The target is a helix-turn-helix transcriptional regulator from Staphylococcaceae: MSVAIKKMAFKFSIVKKGWNVKQLAEQVPMDYVYLNKIINGKANPSDLMAIKIANALNVDVSEIFEMKEKV

Our starting binder is a nanobody of 122 residues: EVQLVESGGGLVQPGGSLTLSCAASGSSFIISVMAWYRQAPGKKRELVAGITSNGKAYYMDSVKGRFTISRDNAKNSVYLQMNSLRAEDTAVYYCAAAGEGRDDSEGDLEYWGQGTLVTVSS

Backbone model:
Amino acid sequence: MSVAIKKMAFKFSIVKKGWNVKQLAEQVPMDYVYLNKIINGKANPSDLMAIKIANALNVDVSEIFEMKEKV
Amino acid sequence: EVQLVESGGGLVQPGGSLTLSCAASGSSFIISVMAWYRQAPGKKRELVAGITSNGKAYYMDSVKGRFTISRDNAKNSVYLQMNSLRAEDTAVYYCAAAGEGRDDSEGDLEYWGQGTLVTVSS
Repeated sequence: MSVAIKKMAFKFSIVKKGWNVKQLAEQVPMDYVYLNKIINGKANPSDLMAIKIANALNVDVSEIFEMKEKV
Repeated sequence: EVQLVESGGGLVQPGGSLTLSCAASGSSFIISVMAWYRQAPGKKRELVAGITSNGKAYYMDSVKGRFTISRDNAKNSVYLQMNSLRAEDTAVYYCAAAGEGRDDSEGDLEYWGQGTLVTVSS
């Protein structure tokens, strides 16, 4: 299963928390550089990492990530 | 190092029920995300359900309303109640847990159990 960021939904979620991306990386926790790659669509996280990020933002994973089947 | 042990697999008839259990050991803190995956013969392993330490659950569409994921934070254990089982649910089911350490790598540390077989057959 492929996981892709929903960039606008992500931006809305982080703004509601009052965090920047560095603060989010601390809260997950995870590597800041990797998180930046994910939010810019340059890396696809695993399913578990996607759920960890959504948990830190207190949203459902499907709100900020699209779960796609690979062809 | 976190170790995961699944149990509860077996042979059931279509329409039947099973409860899978997974116990995590080797963690001094509550694991933030635990999940169940399954792999049917000739298919890729797929996420079935996940649950956070706060009790938020995610389900793949084909199991919604039939499967329920739950956890016991004190034991770092996760459970999967499977109802209305179908032949398509036949697979090896794997317990998975997210690593909690900070890591400089692009991947996350994930722990996996050895799997428990569920066979749904008349």

The site is largely helical. At its center, binder Val33 rests against target Ile51 and Lys52, while the binder's framework residues Tyr37 and Leu47 meet target Asp47. Among the binding loops, CDR2 reaches target Asn55, Val61 and Met67, and CDR3 covers target Tyr34, Ser46, Leu48 and Met49.

The structures and binding outcomes we'll discuss are computational estimates, and none has been measured. Numbering runs sequentially along each chain, without an antibody scheme. Every replacement is made in the best binder so far, which we'll call the baseline.

## Design 1: positions 56 and 107

Introducing lysine 56 to arginine and glycine 107 to serine is predicted to raise binding. The lysine only grazes target Asn58 and Val59. Arginine hydrogen-bonds to the side chain and backbone of target Asn58, lies against Val59 and forms a salt bridge with Asp60, while binder Ser107 just brushes target Met49. Arginine's broad, charged tip is the likelier contributor, though this pair cannot separate them. We keep both.

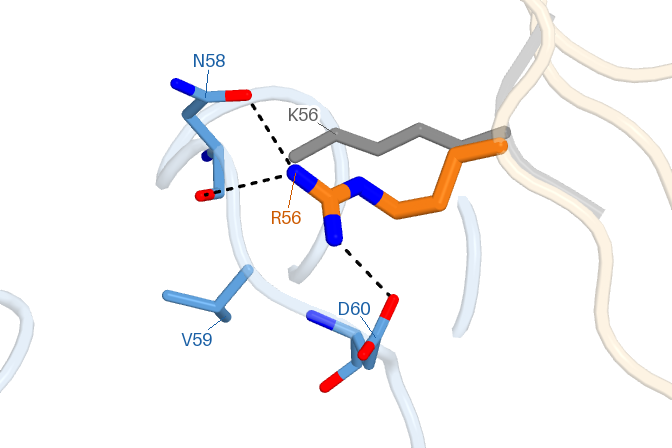
Lysine 56 to arginine, with the old side chain gray, the new one orange, and target Asn58, Val59 and Asp60 blue. In every panel, a dashed line is a polar contact in that particular model; the text counts only contacts that most of the models share.

## Design 2: positions 98 and 110

Next, alanine 98 to tyrosine and glutamate 110 to phenylalanine: predicted binding deteriorates sharply. Binder Ala98 sits near target Leu48 and Lys52, and binder Glu110 hydrogen-bonds to target Ser46. Phenylalanine cannot make that bond, and tyrosine may be too large, but the variant has no reliable pose to check. The baseline stays.

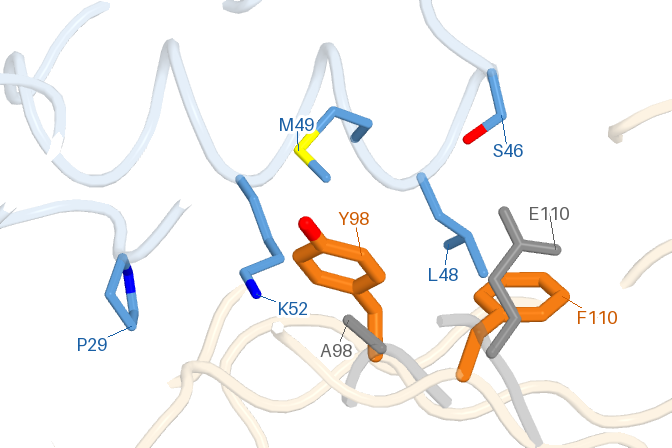
Alanine 98 to tyrosine and glutamate 110 to phenylalanine, overlaid on the earlier pose near target Ser46, Leu48 and Lys52.

## Design 3: positions 32 and 96

With serine 32 to tyrosine and alanine 96 to lysine, affinity is expected to decrease. Binder Ser32 lightly touches target Lys52 and Asn55, as binder Ala96 does target Leu48. Larger residues may crowd these places, although the new placement is too uncertain to say. We keep neither.

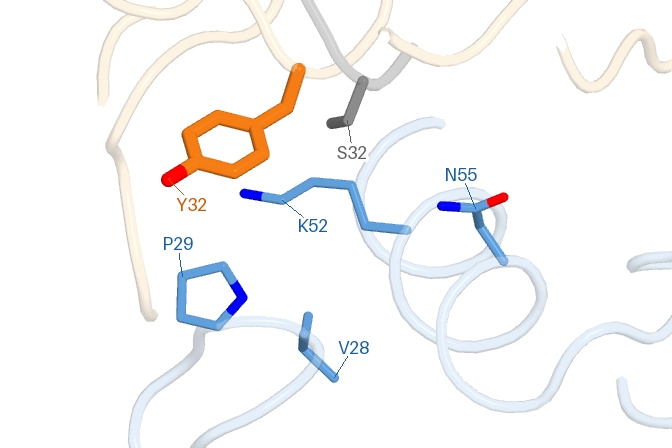
Serine 32 to tyrosine, beside target Val28, Pro29, Lys52 and Asn55.

## Design 4: position 52

Carrying threonine 52 to glycine, the nanobody is predicted to bind more strongly than the baseline. Position 52 gives up most of its contact with target Asn55, but neighboring binder Ser53 now hydrogen-bonds to that asparagine through both backbone and side chain. Binder Tyr37 also gains a hydrogen bond to target Asp47. Removing a branched side chain may let the loop settle more favorably. This becomes the baseline.

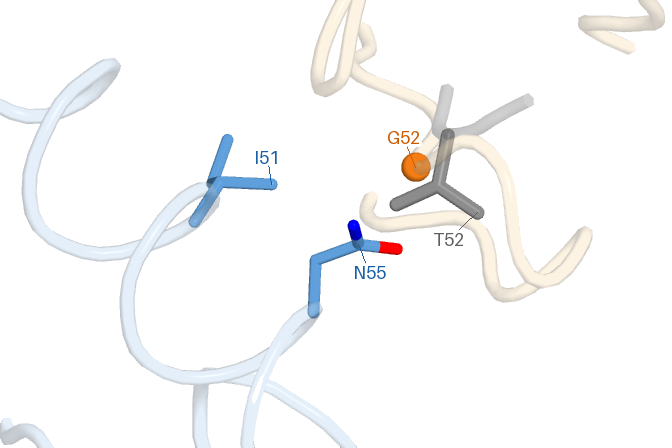
Threonine 52 to glycine, beside target Ile51 and Asn55.

## Design 5: positions 32 and 33

In this model, serine 32 to asparagine with valine 33 to tyrosine appears to leave the nanobody far worse at binding. Binder Val33 fits against target Ile51 and Lys52, while Ser32 makes only glancing contacts. An aromatic ring may overfill the valine's space, but no dependable pose emerges. We set both aside.

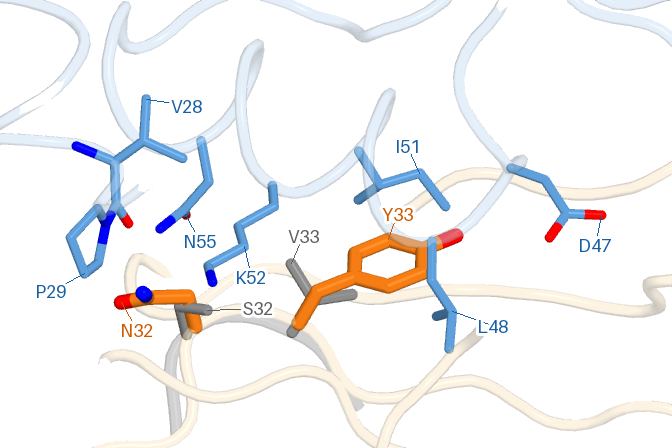
Valine 33 to tyrosine and serine 32 to asparagine, overlaid on the earlier pose near target Ile51, Lys52 and Asn55.

## Design 6: positions 103 and 104

Introducing aspartate 103 to proline and aspartate 104 to asparagine is predicted to raise binding. Both aspartates skim target Asp31, itself negative. Binder Pro103 now nestles against target Met30 and Met49 and makes a backbone-to-backbone hydrogen bond with Asp31, which binder Asn104 also contacts. Binder Arg102 gains a hydrogen bond to the backbone of target Ala25. Less repulsion and more nonpolar contact plausibly both help. We carry the pair forward.

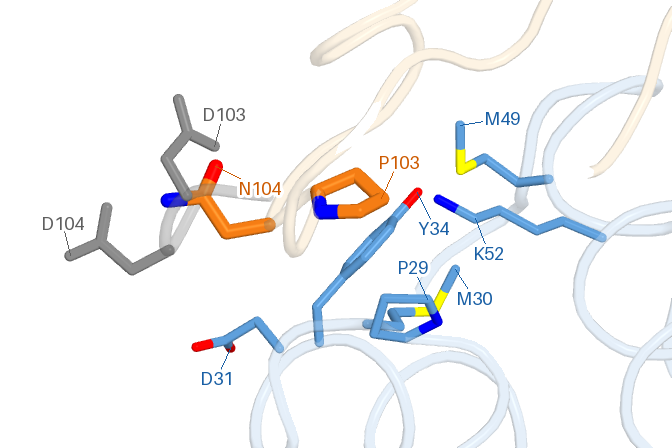
Aspartate 103 to proline and aspartate 104 to asparagine near target Met30, Asp31 and Met49, with the old binder overlaid on the new pose.

## Design 7: position 56

Now arginine 56 to serine: modelled binding falls far below the baseline. Serine hydrogen-bonds to target Asp60, but the salt bridge and the bonds to target Asn58 disappear, along with some CDR3 contacts. This replacement comes alone, so it suggests that arginine's reach and charge matter here. Arginine stays.

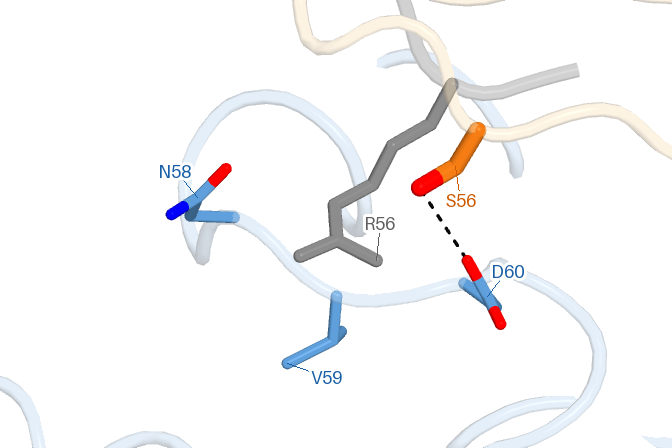
Arginine 56 to serine, beside target Asn58, Val59 and Asp60.

## Design 8: positions 102 and 110

With arginine 102 to leucine and glutamate 110 to leucine, affinity is expected to drop steeply. The leucines still touch target Pro29, Met30 and Leu48, but the hydrogen bonds to target Ala25 and Ser46 go, as do the loop's backbone bonds to target Asp31 and Tyr34. Nonpolar contact alone seems insufficient to anchor CDR3. The baseline stands.

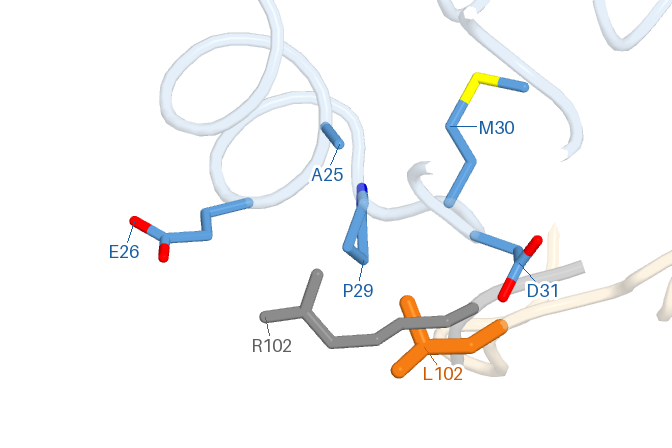
Arginine 102 to leucine, beside target Ala25, Pro29 and Met30.

## Design 9: positions 56 and 106

Carrying arginine 56 to tyrosine and glutamate 106 to tryptophan, the design is predicted to be a weaker binder. Both rings find surfaces: binder Tyr56 lies along target Asn58 to Asp60, and binder Trp106 against target Tyr34 and Lys37. That apparently fails to repay the loss of arginine's polar bonds and the backbone bond to target Tyr34. Neither is retained.

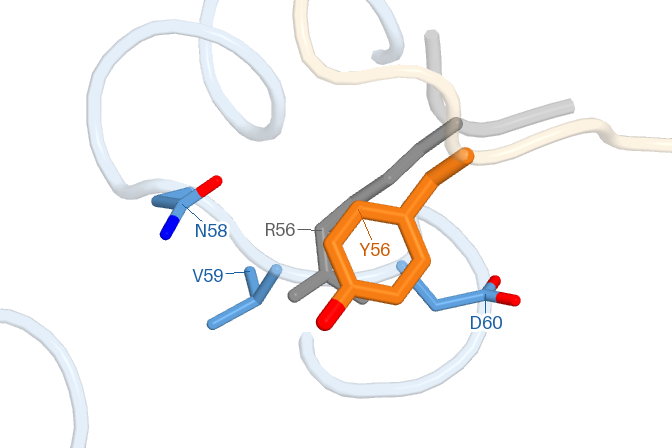
Arginine 56 to tyrosine, beside target Asn58, Val59 and Asp60.

## Design 10: positions 54 and 56

In this model, asparagine 54 to aspartate with arginine 56 to lysine leaves binding much worse. Binder Asn54 hydrogen-bonds to target Asn55 and Asn58; aspartate, lacking the amide donor, hardly touches Asn55. Lysine keeps the positive charge but only skims the target loop that arginine grips, suggesting that charge alone is insufficient. We stay with the baseline.

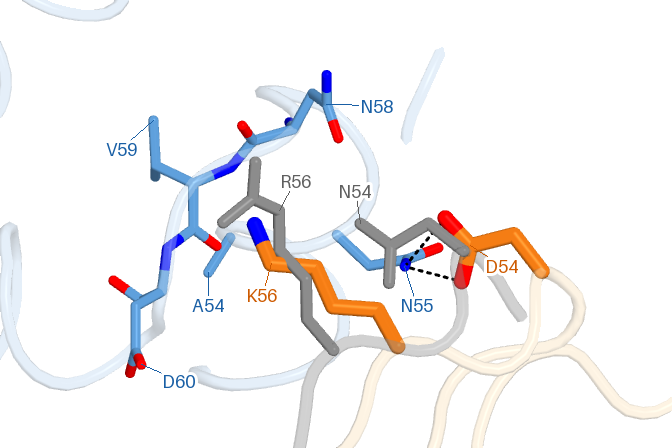
Arginine 56 to lysine and asparagine 54 to aspartate, beside target Asn55, Asn58 and Asp60.

## Design 11: positions 58 and 106

Introducing tyrosine 58 to aspartate and glutamate 106 to aspartate is predicted to lower binding greatly. Binder Tyr58 covers target Val61 and Met67. Aspartate bonds to the valine's backbone, but loses the methionine and brings negative charge near target Asp60. Position 106 also loses its backbone bond to target Tyr34. Either change could be costly, and both are dropped.

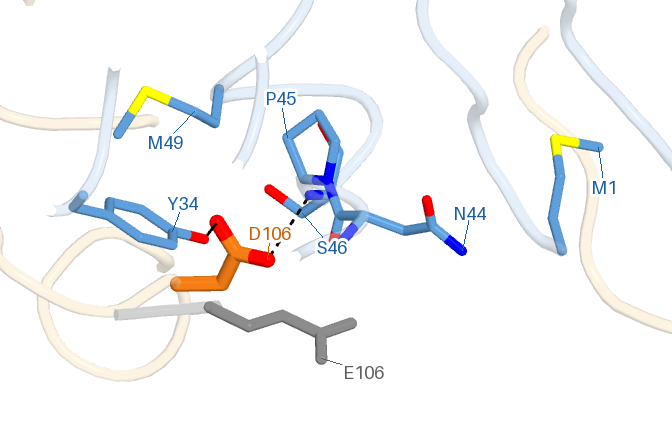
Glutamate 106 to aspartate, beside target Tyr34, Pro45 and Ser46.

## Design 12: positions 101 and 103

Take glycine 101 to isoleucine and proline 103 to aspartate: computed binding deteriorates badly. Binder Ile101 gains firmer contact with target Pro29, but Asp103 holds none of proline's contacts with target Met30, Asp31 and Met49. A carboxylate probably suits this oily, acid-edged patch poorly, though isoleucine may share the blame. We keep neither.

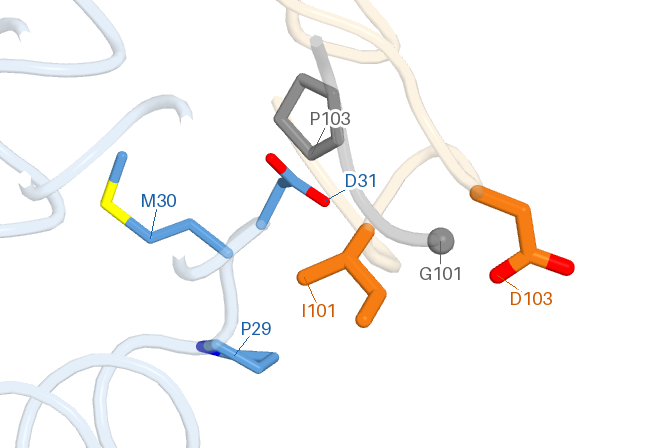
Proline 103 to aspartate and glycine 101 to isoleucine near target Pro29, Met30 and Asp31, with the old binder overlaid on the new pose.

## Design 13: positions 54 and 56

With asparagine 54 to aspartate and arginine 56 to serine, affinity is expected to decrease sharply. We remove two side chains that hydrogen-bond to target Asn58 and its neighbors. Disruption of that network is a reasonable guess, but the variant cannot be placed with confidence. The baseline is unchanged.

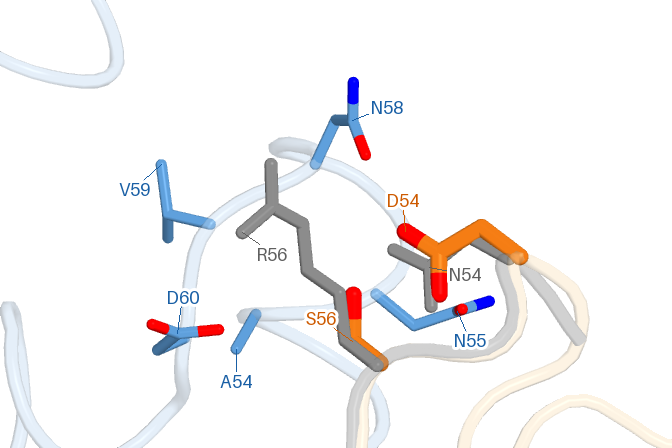
Asparagine 54 to aspartate and arginine 56 to serine, overlaid on the earlier pose near target Asn55, Asn58 and Asp60.

## Design 14: positions 32 and 33

Carrying serine 32 to asparagine and valine 33 to leucine, the nanobody is predicted to be a much weaker binder. Both original residues lean on target Lys52, and the new pose is unresolved. Even modest growth may be too much, but Asn32 also appears in design 5, so we cannot single out position 33. Both are discarded.

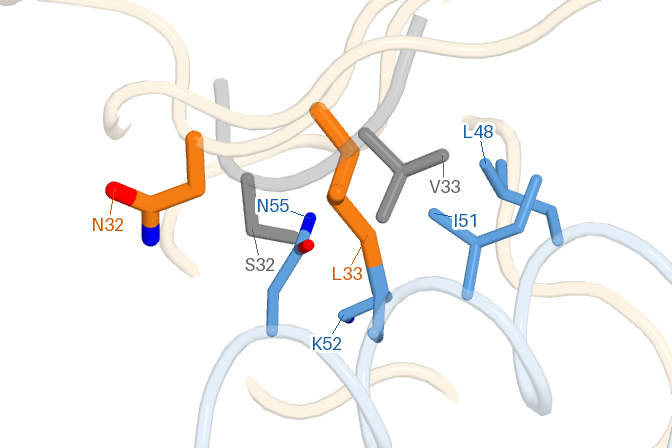
Valine 33 to leucine and serine 32 to asparagine, beside target Leu48, Ile51, Lys52 and Asn55.

## Design 15: positions 58 and 105

In this model, tyrosine 58 to asparagine with serine 105 to methionine makes binding far worse. Binder Asn58 bonds to the backbone of target Val61 but misses Met67, and CDR2 loses hydrogen bonds to target Asn55. Binder Met105 adds only faint contact. The missing ring seems the likelier cause, and we keep the baseline.

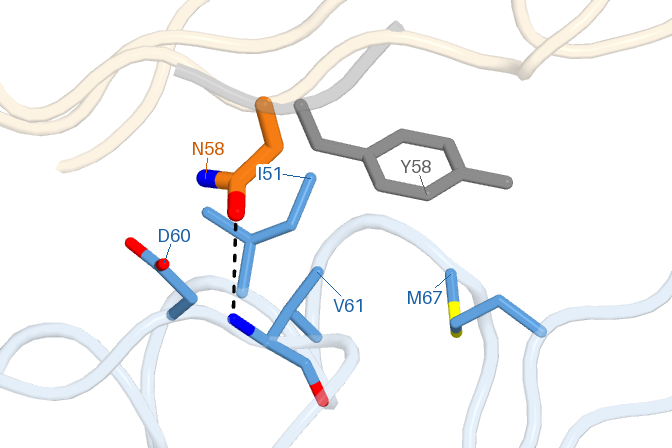
Tyrosine 58 to asparagine, beside target Asp60, Val61 and Met67.

## Design 16: positions 53 and 104

Introducing serine 53 to arginine and asparagine 104 to aspartate is predicted to lower binding substantially. Arginine reaches the backbone of target Gln27 but forfeits serine's side-chain bond to target Asn55. Binder Asp104 scarcely touches target Asp31, perhaps through repulsion, and framework contacts with target Glu69 are lost. Neither goes forward.

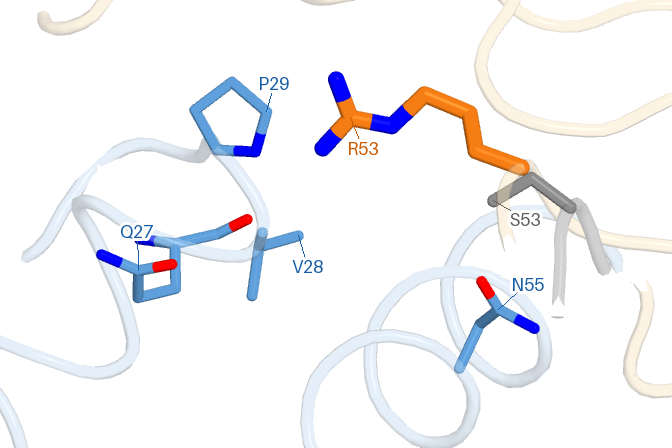
Serine 53 to arginine, beside target Gln27, Pro29 and Asn55.

## Design 17: position 58

Now tyrosine 58 to threonine: predicted binding falls far below the baseline. Threonine retains target Val61 but loses Met67, and CDR2 sheds contacts with target Asn55. This replacement isolates the position. Since aspartate and asparagine also miss the methionine, the ring probably matters for spanning both nonpolar residues. Tyrosine stays.

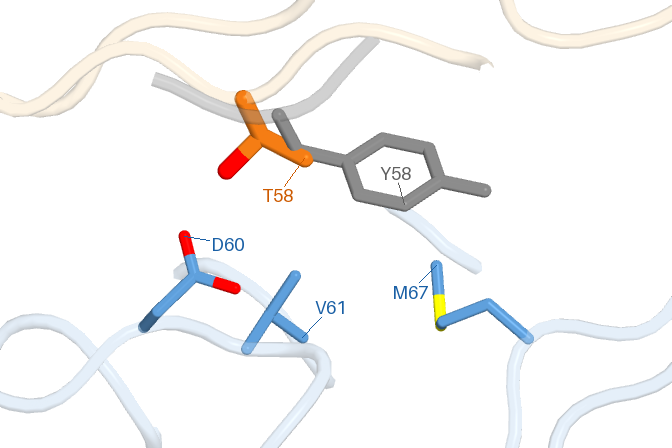
Tyrosine 58 to threonine, beside target Asp60, Val61 and Met67.

## What this target wants

The best of the series is design 6, predicted to bind far better than the start. It carries Gly52, Arg56, Pro103, Asn104 and Ser107.

Here is its sequence: EVQLVESGGGLVQPGGSLTLSCAASGSSFIISVMAWYRQAPGKKRELVAGIGSNGRAYYMDSVKGRFTISRDNAKNSVYLQMNSLRAEDTAVYYCAAAGEGRPNSESDLEYWGQGTLVTVSS

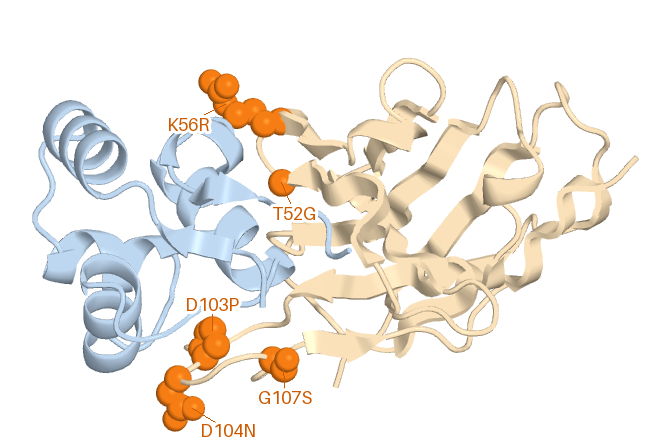
The whole final complex, with the target pale blue, the binder pale orange and side chains that differ from the start as orange spheres.

In CDR2, the predictions favor glycine at 52, arginine at 56 to engage target Asn58 and Asp60, and tyrosine at 58 to span target Val61 and Met67. Single replacements support all three. Contacts and paired replacements also point to small hydrogen-bonding residues, binder Ser53 and Asn54, facing target Asn55.

Elsewhere, our evidence comes from pairs. The predictions favor compact binder Ser32 and Val33 against target Lys52, proline at 103 against target Met30 and Met49, and neutral asparagine at 104 beside target Asp31. Binder Arg102 and Glu110 appear to anchor CDR3 through hydrogen bonds to target Ala25 and Ser46.

The same predictions argue against extra bulk around binder positions 32, 33, 96 and 98, against aspartate at 54, 58, 103 and 104, and against trading well-placed hydrogen bonds for nonpolar contact alone.